# Mutations in an antibody Fv against a bacterial NIPSNAP domain-containing protein

The target is a NIPSNAP domain-containing protein from bacteria, or possibly one domain of it: MRQPAPFFLVRAAPRDAVREEFLRWVRTVHLRDVRRIPGIAAIRWGVTPGGTMLALYQFEDAETVRSALESPQAAYARGTWERWIPHLEEFQVELFAAVEVSPAELSSN

The starting Fv, with VH and VL each numbered sequentially: VH: QVQLVQSGAEVKKPGASVKVSCKASGYTFTERIMHWVRQAPGQGLEWMGYIYPKDGVTKYNEKFKGKATMTSDTSASTAYMELSSLRSDDTAVYYCARFGDPKVSLAYWGQGTTVTVSS VL: DIVMTQSPSTLSASVGDRVTITCKASQSVFALLAWYQQKPGKAPKLLISDAFILQSGVPSRFSGSGSGTEFTLTISSLQPDDFATYFCQQSNNTPYTFGQGTKLEIK

Predicted structure:
């Protein structure tokens, strides 16, 4: 039985002037590059009504996180953000160690 | 091979301004962000901001807003950083620097430009 | 602003020692951390990118580890050329702040 695996949460809010181009790049380039990172099990992403990109990159398990981060694929994917950084009003990346809440814990209020 | 060559040392009086240049070679100047970093005598490193030469967009560390102005001349492959209303605590070495490959850390540095502000 | 705190501020060691320098961020910077070496009168030299990626031409005795808020730079067997000041820097969020530095001195 594995613990819930960690995930990355990526938040990026582009300026209006570049939003369409940025989101196209996310869909056609960035997420493809993330999919190549060994140890990424799933990608979920979307755009808020205000135009903020949110993406969740799920790892296969906690044991693969370091090797995924050290991979050349991860380094490349991180580097491709450079041209966009000047045009982002917000850009945040967080690693979350998932905590599972059991049914017993929920019912004990 | 990437090179960043900065203008020479400057000695200025309080109230003056100074413009430091950083001439880039060995890569396409407009495709990469140029960063500026300050180091006061005997002190650590401080990130000042950057300019993206492709479209001139800048980002400043709030500490240096109003003090520093970053510009570039794409025809000369040169970035500039101007310091206005100089004070003695602006005395420092100023570096230009560029991210490397992978593009998240400052791999290429200019030699530094010493700016001395004294009465 | 993300505050980067290095420890120790000064470290005395002998050739051959294993040394560890730590860098703590006030909030997560993920793996977006670099280590630099600086010798007097010289520009900083990048040693480690992405917390753990050794730069070309940097000796293999240097290694980096950590993620999130705590990071280490390790020199496995200290050489005379390694006496310098070391800085960490985060590139997760602007301003891209540096640690205050660790001066590594010969004992």
């Amino acid at each position: 039985m594995r613990q819930p695996a960690p995930f990355f949460l990526v938040r990026a809010a582009p300026r209006d002037a570049v939003r369409e181009e940025f989101l196209r790049w996310v869909r056609t380039v960035h997420l493809r590059d993330v999919r190549r990172i060994p140890g990424i099990a799933a990608i979920r992403w979307g755009v808020t009504p205000g135009g903020t990109m949110l993406a969740l990159y799920q790892f296969e398990d906690a044991e693969t996180v370091r090797s995924a981060l050290e991979s050349p694929q991860a380094a490349y994917a991180r580097g491709t953000w450079e041209r966009w950084i000047p045009h982002l009003e917000e850009f945040q990346v967080e690693l979350f160690a998932a905590v599972e809440v059991s049914p017993a814990e929920l019912s004990s209020n | 091979q990437v090179q960043l060559v900065q203008s020479g040392a400057e000695v200025k009086k309080p109230g003056a301004s100074v413009k430091v240049s950083c001439k880039a070679s060995g890569y396409t100047f407009t495709e990469r962000i140029m960063h500026w970093v300050r180091q006061a005598p005997g002190q650590g490193l401080e990130w000042m901001g950057y300019i993206y030469p492709k479209d001139g967009v800048t980002k400043y560390n709030e500490k240096f807003k109003g003090k520093a102005t970053m510009t570039s001349d794409t025809s000369a492959s040169t970035a500039y950083m101007e310091l206005s209303s100089l004070r003695s605590d602006d005395t420092a070495v100023y570096y230009c620097a560029r991210f490397g490959d992978p593009k998240v850390s400052l791999a290429y540095w200019g030699q530094g430009t010493t700016v001395t502000v004294s009465s | 602003d993300i505050v980067m705190t290095q420890s120790p501020s000064t470290l005395s060691a002998s050739v051959g020692d294993r040394v560890t320098i730590t860098c703590k961020a006030s909030q997560s910077v993920f793996a977006l951390l670099a280590w630099y070496q600086q010798k007097p009168g010289k520009a900083p030299k990048l040693l480690i990118s992405d917390a753990f990626i050794l730069q070309s031409g940097v000796p293999s005795r240097f290694s980096g580890s950590g993620s999130g808020t705590e990071f280490t730079l390790t020199i496995s067997s200290l050489q005379p050329d390694d006496f310098a000041t070391y800085f960490c820097q985060q590139s997760n969020n602007t301003p891209y702040t540096f640690g205050q530095g660790t001066k590594l001195e010969i004992k």

All structures and binding changes described here are computational predictions, not measurements.

1. Is the predicted effect of VH P102H on affinity positive, negative, or null? Positive. In CDR-H3, VH Pro102 rests against Ala75 on a target helix, whereas the histidine lies against the neighboring Tyr76. Its flat, polar ring may suit that aromatic partner, but the interface also shifts elsewhere, so the gain need not be local. VL Leu32 now meets target Arg78 and VL Asp50 meets target Ala75, while VH Tyr52, Lys103 and Val104 lose their packing against target Arg83, Gly79 and Arg78, respectively. This variant becomes the baseline.

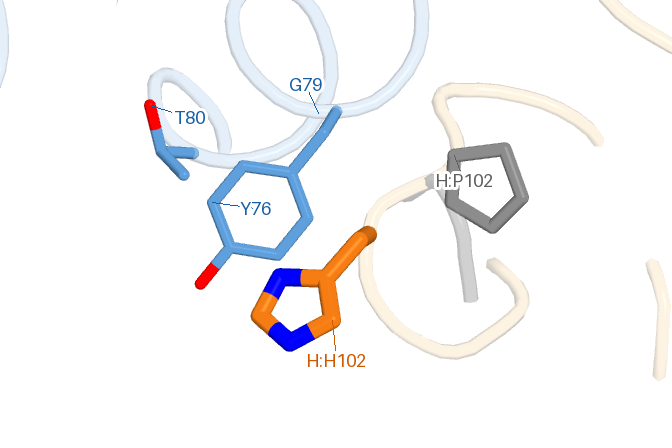
VH P102H near target Tyr76, Gly79 and Thr80, with the old binder laid onto the new pose, the old side chain in gray, the new one in orange and target residues in blue. In every panel, a dashed line is a polar contact in that particular model; a bond that most other predictions lack is treated as absent in the text.

2. Which better describes the VL F30H variant, a stronger binder than the baseline or a weaker one? Neither, as it is predicted to bind about equally well. VL Phe30, in CDR-L1, touches the target's strand residues Phe8 and Val93. Histidine gives up Phe8 but stays against Val93 and forms a hydrogen bond to its backbone. The new bond plausibly makes up for the lost nonpolar contact. The baseline keeps phenylalanine.

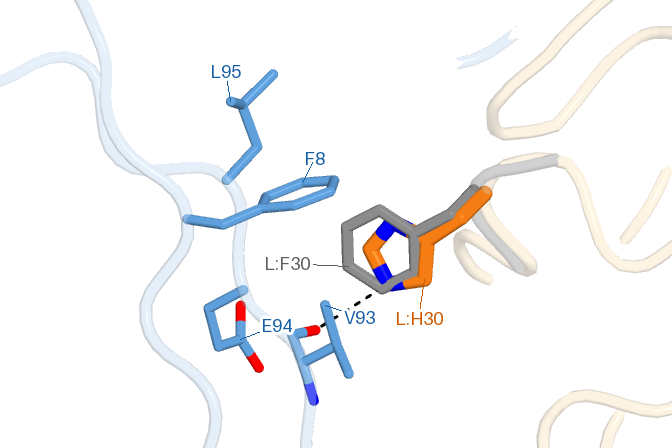
VL F30H beside target Phe8, Val93, Glu94 and Leu95.

3. Is the VH H102V variant worse at binding the target than the baseline? Yes, it is predicted to be far worse. VH His102 lies against target Tyr76, but with valine the complex cannot be modelled reliably, leaving no new contacts to compare. Since histidine also outperforms proline, a reasonable inference is that compact aliphatic side chains lack the reach or ring surface that serves this position. Histidine stays.

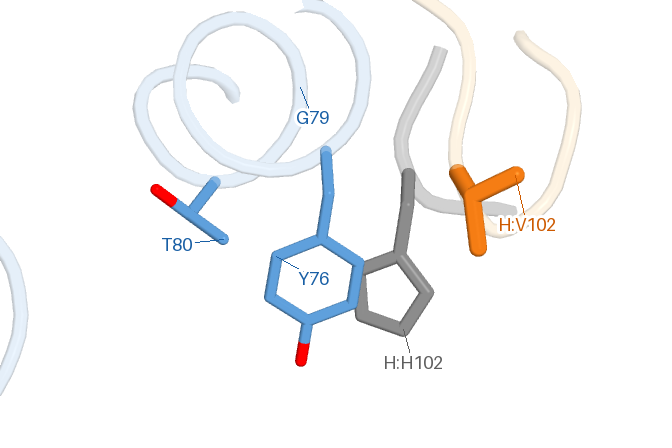
VH H102V, laid onto the earlier design's pose, with target Tyr76, Gly79 and Thr80.

4. Does VH D55Q have a positive, negative, or null effect on computed affinity? A strongly negative one. VH Asp55, in CDR-H2, forms a hydrogen bond with His87 in a target loop. Glutamine can also make hydrogen bonds, but it is longer and uncharged, so the site may depend on aspartate's short reach or its charge. That reading is tentative, because the variant has no dependable predicted placement on the target. Aspartate is retained.

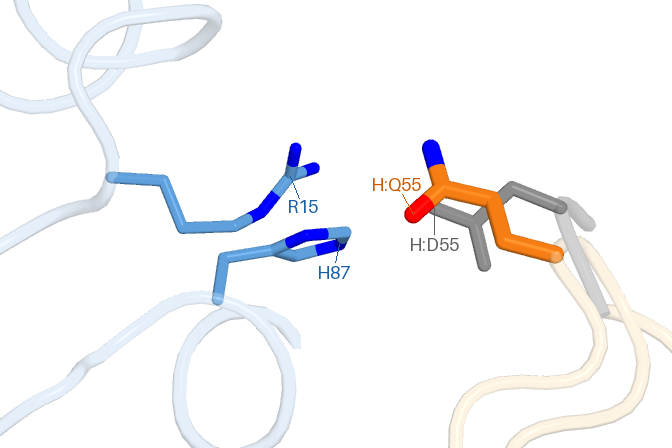
VH D55Q with target Arg15 and His87.

5. Is the VL A31I variant expected to be a stronger binder than the baseline, or a weaker one? A much stronger one. VL Ala31, in CDR-L1, only grazes the target's helical residues Leu69 and Arg78, while isoleucine packs against both. The larger hydrophobic group probably fills space between the leucine and the aliphatic stem of the arginine. VL Phe30 also gains target Leu69 and Leu95, and VH Ile33 gains target Ile85, although the contacts of VL Leu32 with target Arg78 and VL Asp50 with target Ala75 disappear. The mutation joins VH P102H in the baseline.

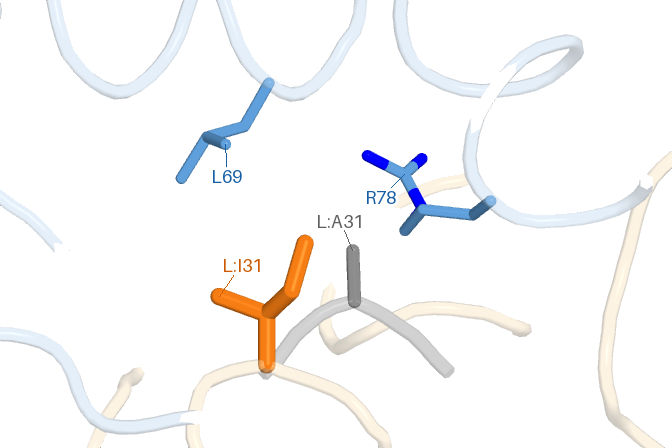
VL A31I alongside target Leu69 and Arg78.

6. Does the VL F30P variant bind less well than the baseline? Yes, its modelled binding is weaker. VL Phe30 now spans a hydrophobic patch made of target Phe8, Leu69, Val93 and Leu95. Proline keeps only Val93 from that patch and adds target Glu94. Its small ring seems unable to cover the same surface, and it also constrains the loop's backbone. The mutation is not kept.

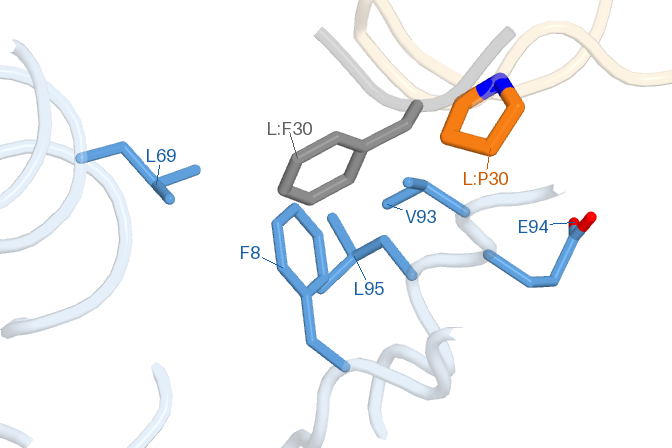
VL F30P with target Phe8, Leu69, Val93, Glu94 and Leu95.

7. Is the effect of VL F30D on predicted affinity positive, negative, or null? Negative, by a wide margin. Like phenylalanine, aspartate touches target Phe8, Val93 and Leu95, and it adds a hydrogen bond to the Leu95 backbone. However, it exchanges target Leu69 for Glu94, and VL Ile31 comes away from target Arg78. Placing a carboxylate on a nonpolar surface, next to another acid, likely costs more than the hydrogen bond returns. The baseline is unchanged.

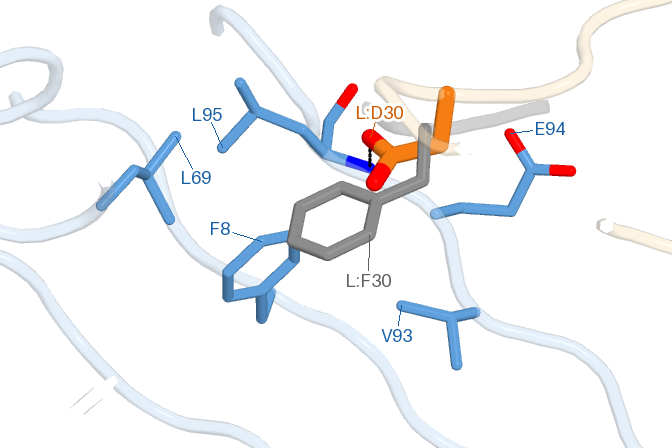
VL F30D among target Phe8, Leu69, Val93, Glu94 and Leu95.

8. Which describes the VL F30L variant, stronger or weaker than the baseline? Much weaker, according to the prediction. Leucine preserves the contacts with target Phe8, Val93 and Leu95 but misses Leu69. Elsewhere, VH Ile33 loses target Ile85 and VL Phe52 loses target Arg66. Hydrophobicity alone appears insufficient, and the tolerance of histidine on an earlier baseline suggests that a flat aromatic ring matters. The contacts do not clearly explain why leucine fares worse than proline. Phenylalanine remains.

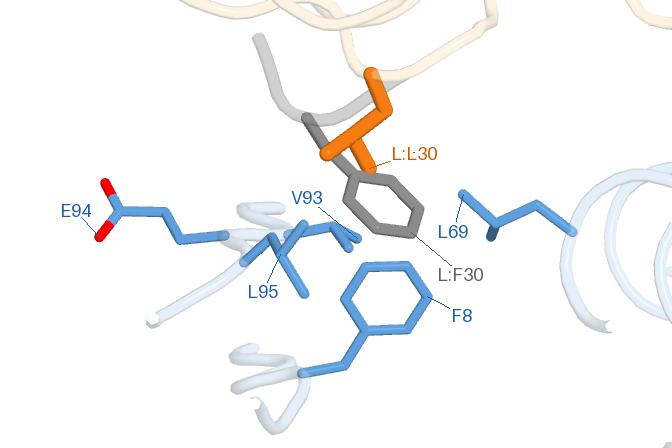
VL F30L near target Phe8, Leu69, Val93, Glu94 and Leu95.

9. Is the VL Q55A variant a poorer binder than the baseline? No, the two are computed to be roughly equivalent. Neither glutamine nor alanine at this CDR-L2 position makes a consistent contact with the target, so trimming the side chain presumably takes nothing from the interface. The mutation is not carried forward.

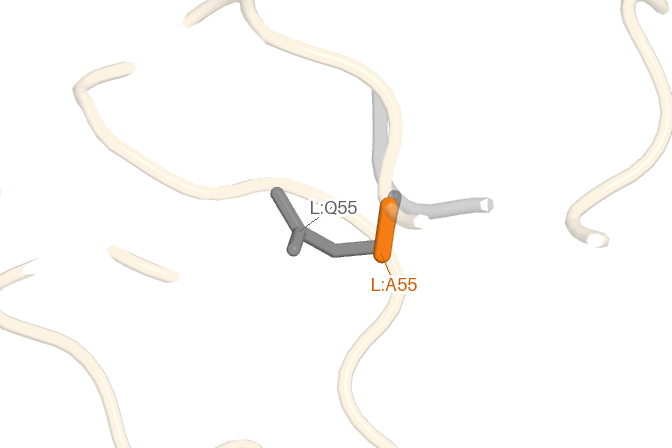
VL Q55A, with no target residue close enough to be drawn.

10. Is the modelled effect of VL F52G on affinity positive, negative, or null? Essentially null. VL Phe52, in CDR-L2, lies across the target's helical residues Arg66, Leu69 and Glu70, whereas glycine merely brushes Glu70. Meanwhile, a backbone hydrogen bond appears between VL Gly64 and target Arg66. Either that bond compensates, or the ring contributes less than its contacts suggest. The baseline keeps VL Phe52.

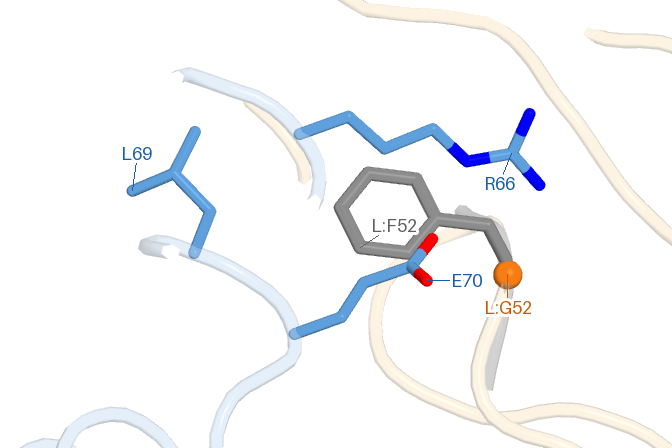
VL F52G beside target Arg66, Leu69 and Glu70.

11. Does VH V104L give a stronger binder than the baseline, or a weaker one? A stronger one is predicted. VH Val104, in CDR-H3, only skims target Arg78 and Ile85. Leucine, longer by one carbon, settles against the target's helical Glu82 and Ile85, and nearby VH His102 picks up target Ala75. The extra reach probably turns a loose fit into useful nonpolar packing. This mutation enters the baseline alongside VH P102H + VL A31I.

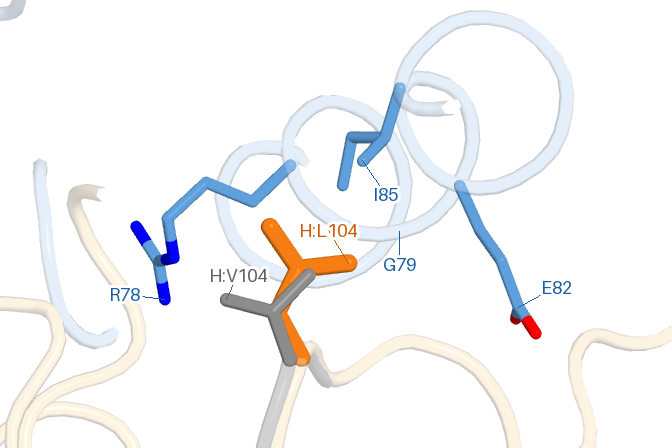
VH V104L with target Arg78, Gly79, Glu82 and Ile85.

12. Is the VL S28P variant worse at binding than the baseline? No, its expected binding is about the same. Serine and proline at this CDR-L1 position both sit against target Glu94. The contact apparently needs no hydroxyl group, and the loop seems to accept a stiffer backbone here. Serine stays.

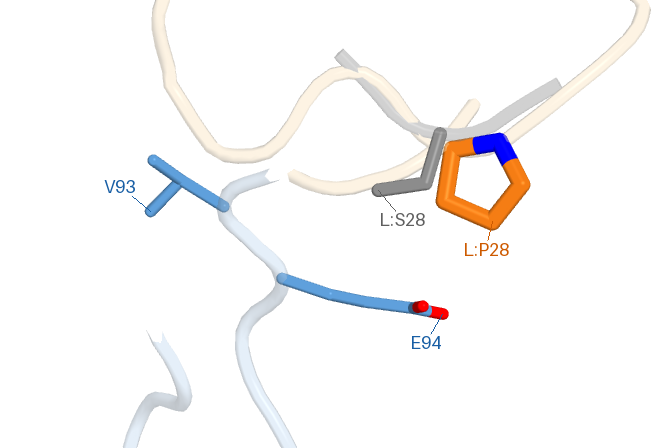
VL S28P next to target Val93 and Glu94.

13. Does VL I31R change predicted affinity positively, negatively, or not at all? Negatively, and the loss is large. VL Ile31 contacts target Leu69 and Arg78, whereas arginine keeps Leu69 and trades Arg78 for target Glu70, with no salt bridge evident. VL Phe30 loses target Leu69 and Leu95 while gaining Glu94, VH His102 loses target Ala75, and VH Leu104 gains target Gly79. A long, positive side chain may be pushed away by target Arg78, disturbing the neighboring hydrophobic packing. Isoleucine is retained.

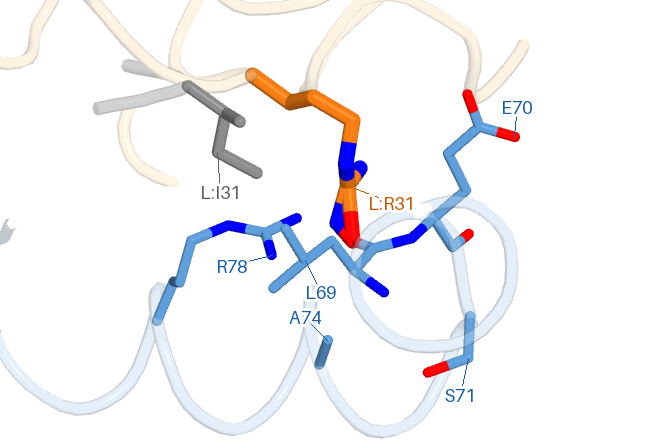
VL I31R among target Leu69, Glu70, Ser71, Ala74 and Arg78.

14. Is the VH R32N variant better described as a stronger or a weaker binder than the baseline? Neither, since its computed binding is similar. VH Arg32, in CDR-H1, lies against target Glu82 and forms a salt bridge with it. Asparagine maintains the packing and substitutes a hydrogen bond, which suggests that a neutral polar partner is enough for this glutamate. The baseline keeps arginine.

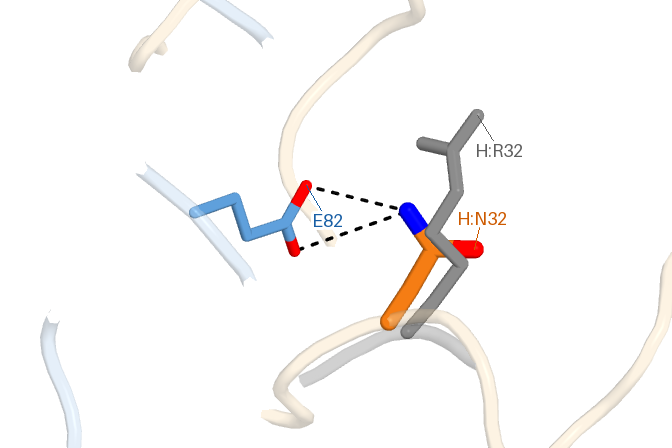
VH R32N with target Glu82.

15. With VH Leu104 now in place, is the VL F52G variant worse at binding than the baseline? No, it is again predicted to be about equivalent. The ring's packing against target Arg66, Leu69 and Glu70 gives way to a faint touch on Glu70, and VL Gly64 again gains a backbone hydrogen bond to target Arg66. The exchange thus appears unaffected by the CDR-H3 mutation, and it is not adopted.

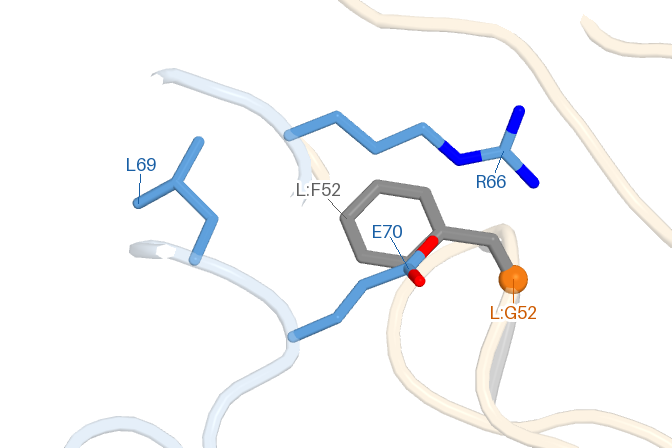
VL F52G near target Arg66, Leu69 and Glu70.

The best design overall is VH P102H + VH V104L + VL A31I, which has a confidently modelled interface and is predicted to bind far better than the starting Fv: VH: QVQLVQSGAEVKKPGASVKVSCKASGYTFTERIMHWVRQAPGQGLEWMGYIYPKDGVTKYNEKFKGKATMTSDTSASTAYMELSSLRSDDTAVYYCARFGDHKLSLAYWGQGTTVTVSS VL: DIVMTQSPSTLSASVGDRVTITCKASQSVFILLAWYQQKPGKAPKLLISDAFILQSGVPSRFSGSGSGTEFTLTISSLQPDDFATYFCQQSNNTPYTFGQGTKLEIK

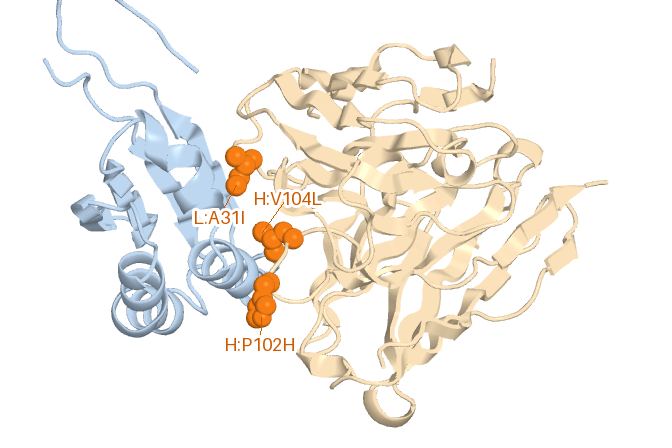
The whole final complex, with the target in pale blue, the binder in pale orange and the side chains that differ from the start as orange spheres.

Against this target, the predictions favor close hydrophobic packing from CDR-L1: an aromatic ring at VL 30 to cover target Phe8, Leu69, Val93 and Leu95, and isoleucine at VL 31 against target Leu69 and Arg78. In VH, they favor histidine at 102 beside target Ala75 and Tyr76, leucine at 104 to reach target Glu82 and Ile85, and aspartate at 55 to bond with target His87. VH Ile33, Tyr50, Tyr52 and Val57 gather around target Pro86, and VL Asp50 forms a salt bridge with target Arg78, although no variant tests their importance.

The predictions leave room for proline at VL 28, glycine at VL 52, alanine at VL 55 or asparagine at VH 32. They argue against putting charge into the hydrophobic contacts, as with aspartate at VL 30 or arginine at VL 31, and against leucine or proline at VL 30, valine at VH 102 and glutamine at VH 55.